Researcher: The target is mouse apolipoprotein M. Its sequence is: MFHQVWAALLSLYGLLFNSMNQCPEHSQLTALGMDDTETPEPHLGLWYFIAGAASTTEELATFDPVDNIVFNMAAGSAPRQLQLRATIRTKSGVCVPRKWTYRLTEGKGNMELRTEGRPDMKTDLFSSSCPGGIMLKETGQGYQRFLLYNRSPHPPEKCVEEFQSLTSCLDFKAFLVTPRNQEACPLSSK

The starting binder is a helical minibinder of 74 residues: MSLLADMEEPLSNMSEDQFMKFMRGERLYMKAYESGDPEAERRIYRAFSKFLKEDLGFTDENVEEFKKRLRGEV

Where does it sit?

Modeller: On the target's strands and connecting loop from I88 to R98, and on a neighbouring helix and loop from E58 to V66. Every structure and binding outcome here is computed rather than measured. I mark the target's residues as such, and the rest are the binder's.

Researcher: The first round pairs S12Q in helix 1 with V63A in helix 4. Should that bind worse than the start?

Modeller: Yes, it is predicted to bind worse. Q12 still touches target P97 and adds a hydrogen bond to target S188, while position 63 has no lasting target contact either way. Elsewhere, F19 loses target V96. Neither mutation can be blamed alone, and the start remains the working design.

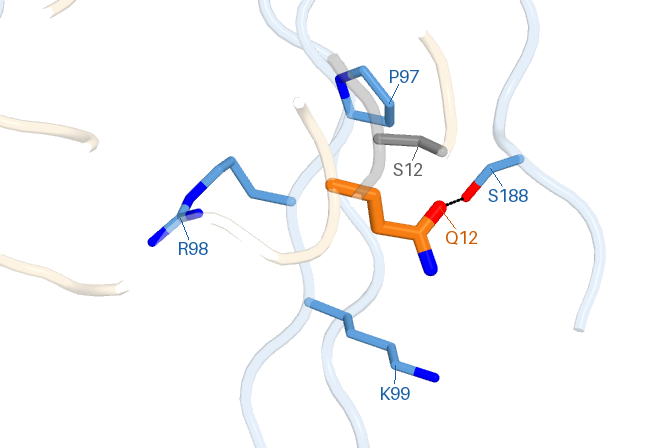
S12Q near target P97, R98, K99 and S188, with the old side chain gray, the new one orange and target residues blue. Throughout, dashed lines are the polar contacts of just the one model drawn; the text goes by what most predictions agree on, which may be fewer bonds.

Researcher: How do L52S and L70I affect the favorability of binding?

Modeller: It is about unchanged in the prediction, so neither is kept. Position 52 in helix 3 makes no stable target contact, and in helix 4 isoleucine rests against target S92 as leucine does.

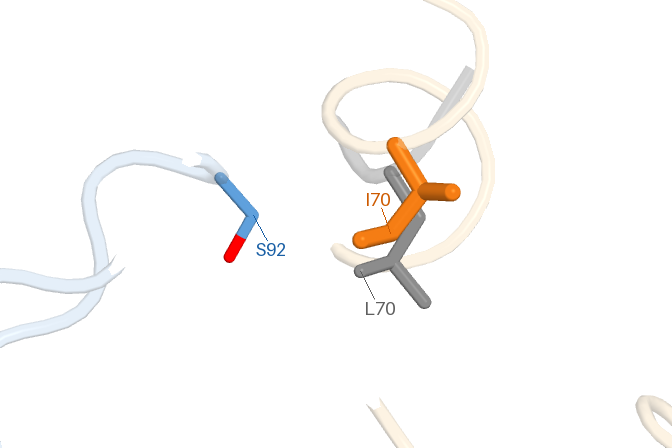
L70I beside target S92.

Researcher: Does F66V reduce affinity?

Modeller: Yes, predicted affinity falls. F66 in helix 4 lies against target V94, and valine loses that hydrophobic contact, probably because it is too short to reach.

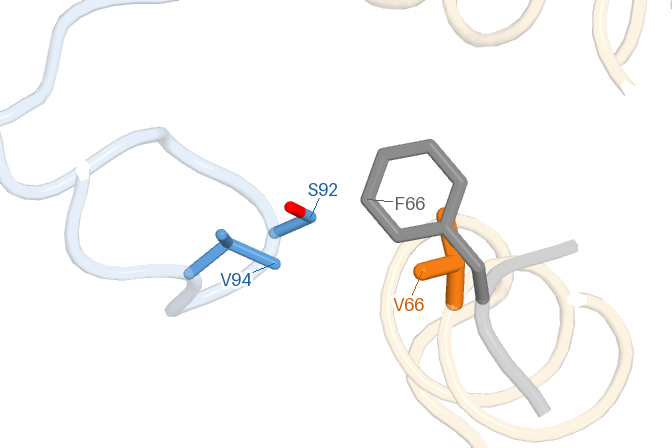
F66V with target S92 and V94.

Researcher: Should I44L bind worse than the working design?

Modeller: Yes, it is expected to bind worse. Neither side chain at this helix 3 position holds a target contact, yet M30 loses target K91, and R69 and L70 lose target S92. Despite new polar contacts elsewhere, the different branching may unsettle how the helices fit together.

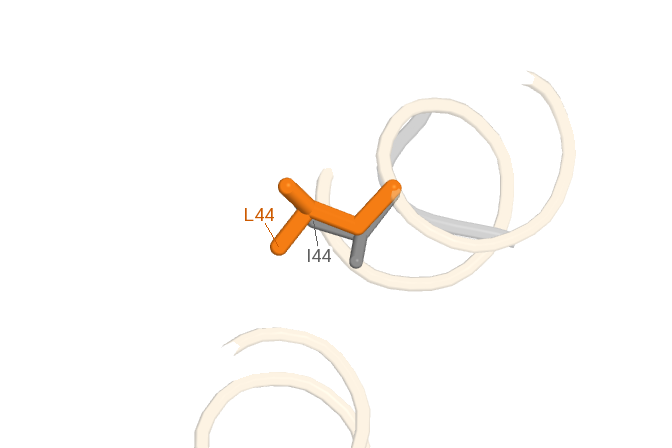
I44L, with no target residue near enough to draw.

Researcher: What do E8N, S12Q and S15T do to binding?

Modeller: Predicted binding becomes more favorable, and this is the new working design. Where E8 has no lasting contact, N8 touches target V94 and C95 and hydrogen bonds to the latter's backbone. Q12 stays on target P97, and loop residue T15 only grazes target R98, like serine. M7, L11 and F22 also close around target V94. Helix 1 seems better seated along the strand, though the credit belongs to the three mutations together.

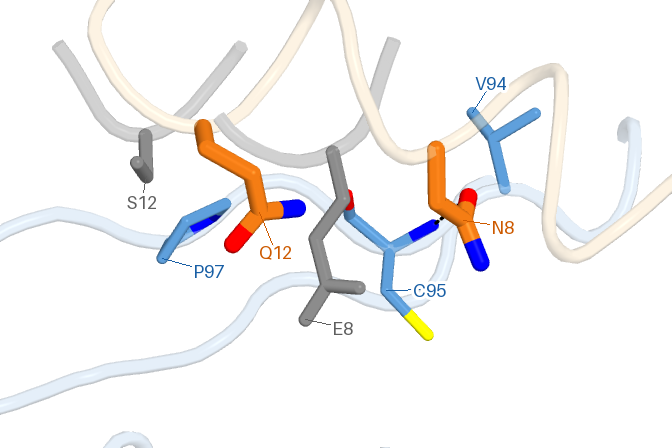
S12Q and E8N along target V94, C95 and P97.

Researcher: Do F19D and M23F, both in helix 2, lower affinity?

Modeller: Yes, modelled affinity drops. F19 lies across target I88, V96 and R98, whereas aspartate offers only a salt bridge to that arginine. F23 keeps target P65 and also reaches target I88, T90 and V96, but M14 loses its backbone hydrogen bond to target R98. A ring at 23 apparently cannot make up for putting a charge on this largely hydrophobic patch.

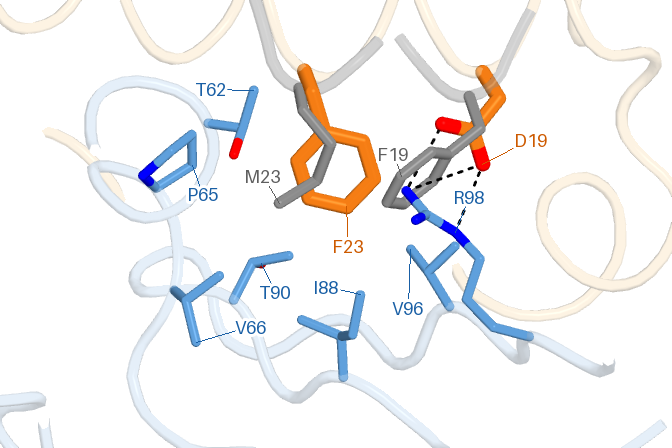
M23F and F19D among target P65, I88, T90, V96 and R98.

Researcher: Would L70I alone bind worse than the working design?

Modeller: No, it is predicted to bind better, and it is carried forward. Both side chains touch target S92, so the contacts do not explain the gain. Its earlier neutral showing comes with L52S and a different background.

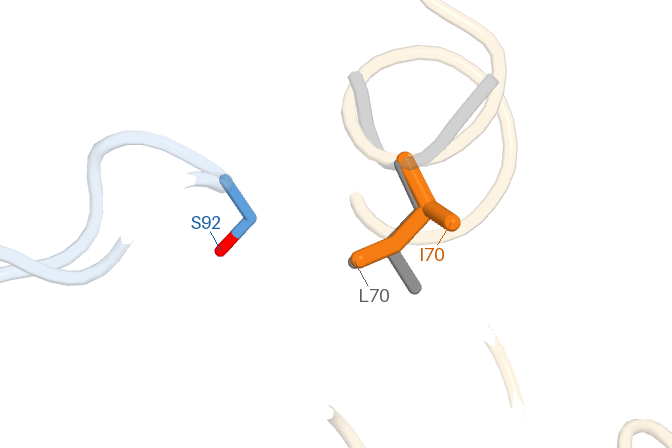
L70I next to target S92.

Researcher: How does binding respond to T15S, M20L and F66L?

Modeller: It is computed to be less favorable. Positions 15 and 20 just brush target R98 and T62, respectively, before and after. L66 only skims target S92 and V94, where phenylalanine sits firmly. M7 also loses target V94, and N8 its hold on target C95, so a looser helix 1 may contribute.

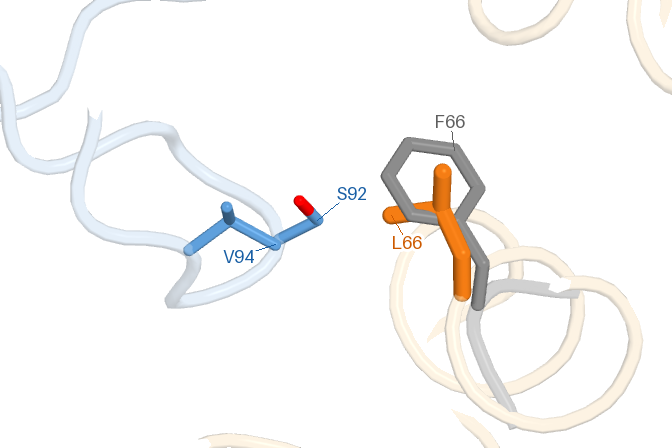
F66L facing target S92 and V94.

Researcher: Does R27Y cost affinity?

Modeller: Yes, predicted affinity decreases. R27 in helix 2 lies along target A61, D64 and P65, forming a salt bridge with the aspartate. Tyrosine still touches the last two but is uncharged, so the missing salt bridge is a likely cause.

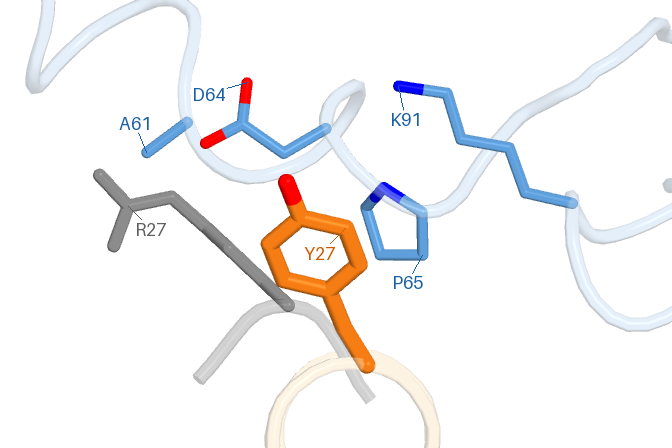
R27Y near target A61, D64, P65 and K91.

Researcher: Should we expect weaker binding from M14I with M30R?

Modeller: No, predicted binding is about the same, and neither is kept. Loop position 14 bonds to target R98 through its backbone, which isoleucine can do too. R30 in helix 2 leans on target K91 as methionine does, plausibly through the nonpolar part of its side chain.

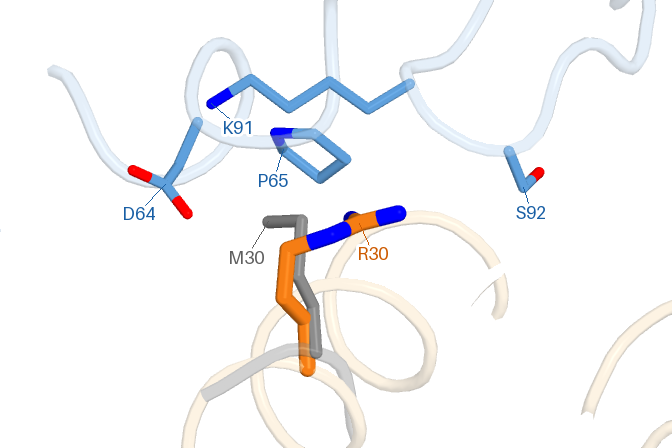
M30R with target D64, P65, K91 and S92.

Researcher: How do N8E and M14I change the favorability of binding?

Modeller: It is essentially unaffected in the model, so the working design stands. E8 retains the hydrogen bond to the backbone of target C95, and I14 the one to target R98. Positions 7, 8, 11 and 22 all lose target V94, which cautions against attributing the earlier gain to N8 or those contacts alone.

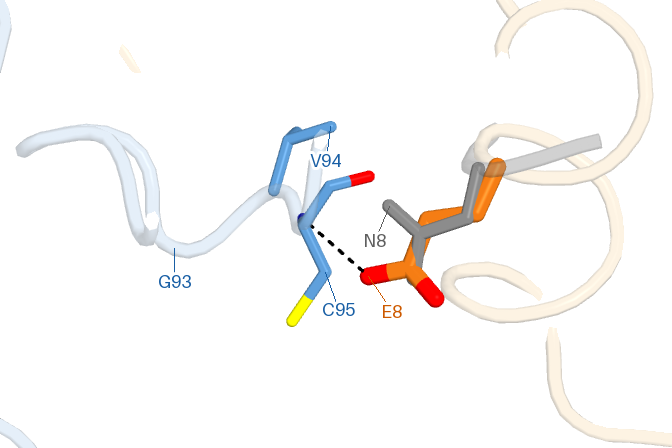
N8E beside target G93, V94 and C95.

Researcher: Does M14E reduce affinity?

Modeller: Yes, predicted affinity falls sharply. M14 makes the backbone bond to target R98, but with glutamate the binder cannot be placed reliably, so its new contacts are unknown. Since isoleucine is tolerated, this loop may need a hydrophobic side chain to hold its shape.

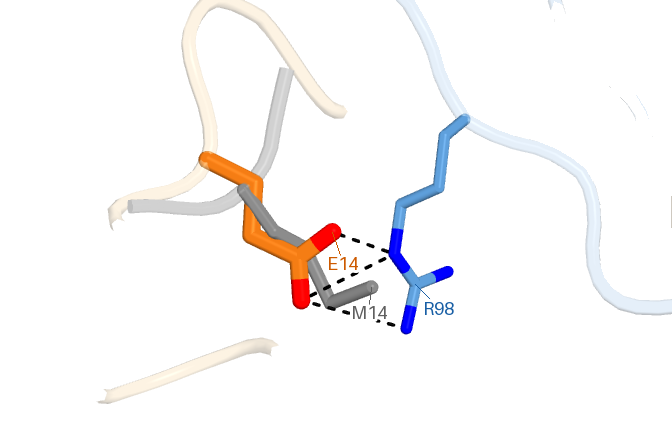
M14E near target R98, with the old binder laid onto the new pose.

Researcher: Should L11V, M23Y and F66T together bind worse than the working design?

Modeller: Yes, far worse by prediction, with no trustworthy arrangement of the complex. In the working design, L11 touches target V94, M23 target P65 and T90, and F66 target S92 and V94. Shortening two side chains while enlarging a third may spoil the fit, but their effects cannot be separated.

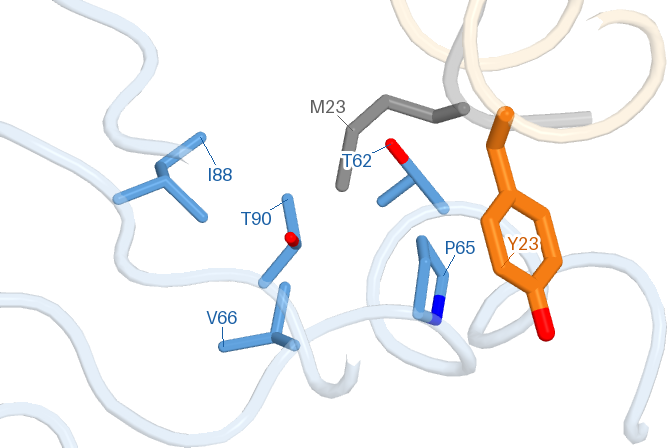
M23Y among target T62, P65, V66, I88 and T90.

Researcher: What happens to binding with E26I and M30D?

Modeller: Its computed favorability goes down. E26 in helix 2 hydrogen bonds to target T90 and S92, which isoleucine's side chain cannot do, and only the contact with target P65 survives. D30 gives up methionine's contact with target K91 and merely grazes target P65 and S92. The binder also shifts, perhaps because it loses its hold on that target loop.

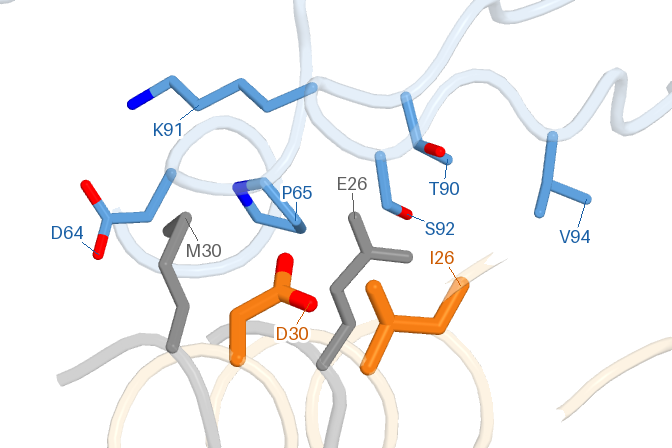
E26I and M30D near target P65, T90, K91 and S92.

Researcher: Do D6Q and F66L lower affinity?

Modeller: No, predicted affinity rises slightly, and both join the working design. Position 6 in helix 1 has no stable target contact either way, and L66 again only skims target S92 and V94. R69 gains a hydrogen bond to the backbone of target S92, while E26 loses its bonds to that backbone and to target T90. This trade does not clearly explain the small gain.

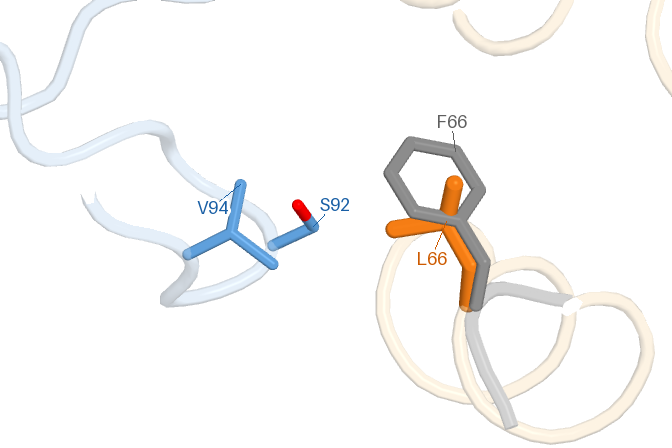
F66L alongside target S92 and V94.

Researcher: Would F19Q, M30D and I70Y bind worse than that design?

Modeller: Yes, they are predicted to bind worse. Q19 hydrogen bonds to the backbone of target P97 but gives up the ring's contacts with target I88, V96 and R98. D30 trades contact with target D64 for a salt bridge to target K91, and Y70 sits more firmly on target S92. M14 and E16 both lose their bonds to target R98, so the losses around that arginine probably outweigh the gains.

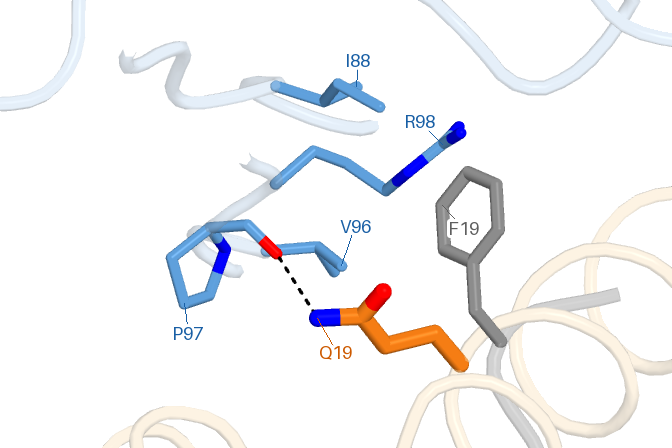
F19Q with target I88, V96, P97 and R98.

Researcher: How do Q12F and F19W affect binding?

Modeller: Modelled binding becomes less favorable. F12 keeps target P97 and adds target S188 and K190, while W19 touches the same three residues as phenylalanine. M23, however, moves off target P65 toward the strands, and M14 loses its bond to target R98. The added bulk may displace these neighbours.

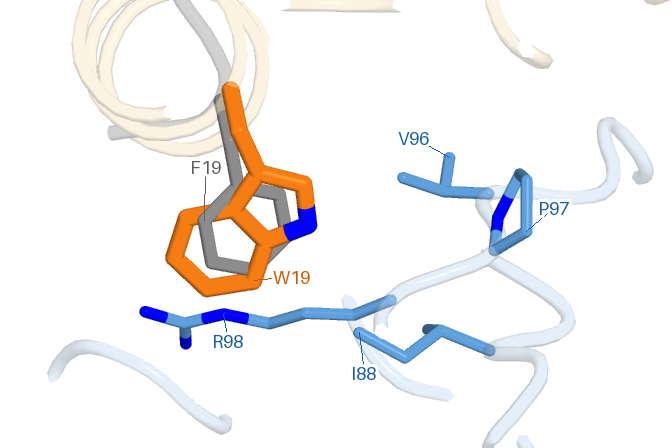
F19W against target I88, V96, P97 and R98.

Researcher: Which design ranks highest overall?

Modeller: The one carrying D6Q, E8N, S12Q, S15T, F66L and L70I. It is predicted to bind far better than the start, with a confidently modelled interface. Its sequence is: MSLLAQMNEPLQNMTEDQFMKFMRGERLYMKAYESGDPEAERRIYRAFSKFLKEDLGFTDENVEELKKRIRGEV

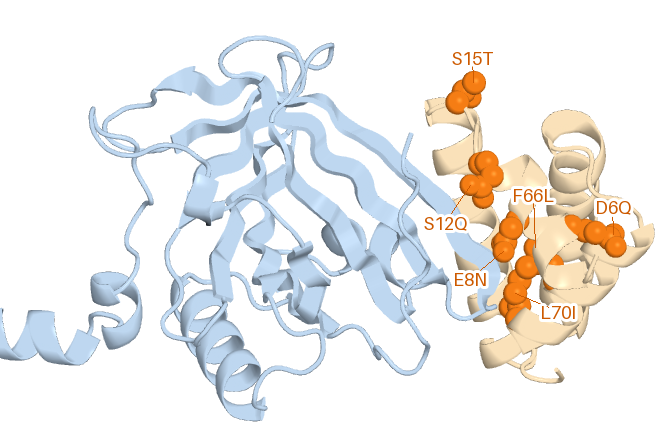
The whole final complex, with the target pale blue, the binder pale orange and side chains that differ from the start as orange spheres.

Researcher: What does this target want from a binder?

Modeller: The predictions favor hydrophobic cover for its strands: F19 on target I88, V96 and R98, with L4, M7, L11 and F22 around target V94. Nearby, M23 covers target P65.

Polar contacts frame that cover. Asparagine or glutamate at 8 bonds to the backbone of target C95. E16 and the backbone of a hydrophobic residue at 14 hold target R98, E26 and R69 bond to target S92, and R27 pairs with target E58 and D64. In helix 4, the predictions favor isoleucine at 70 in this background and allow phenylalanine or, depending on the accompanying mutations, leucine at 66.

They disfavor glutamate at 14, tyrosine in place of the charge at 27, small side chains at 66, and even leucine at 44, outside the interface. Polar or larger residues at 19, aromatics at 23 and isoleucine at 26 also look best avoided, although that evidence comes only from combined mutations.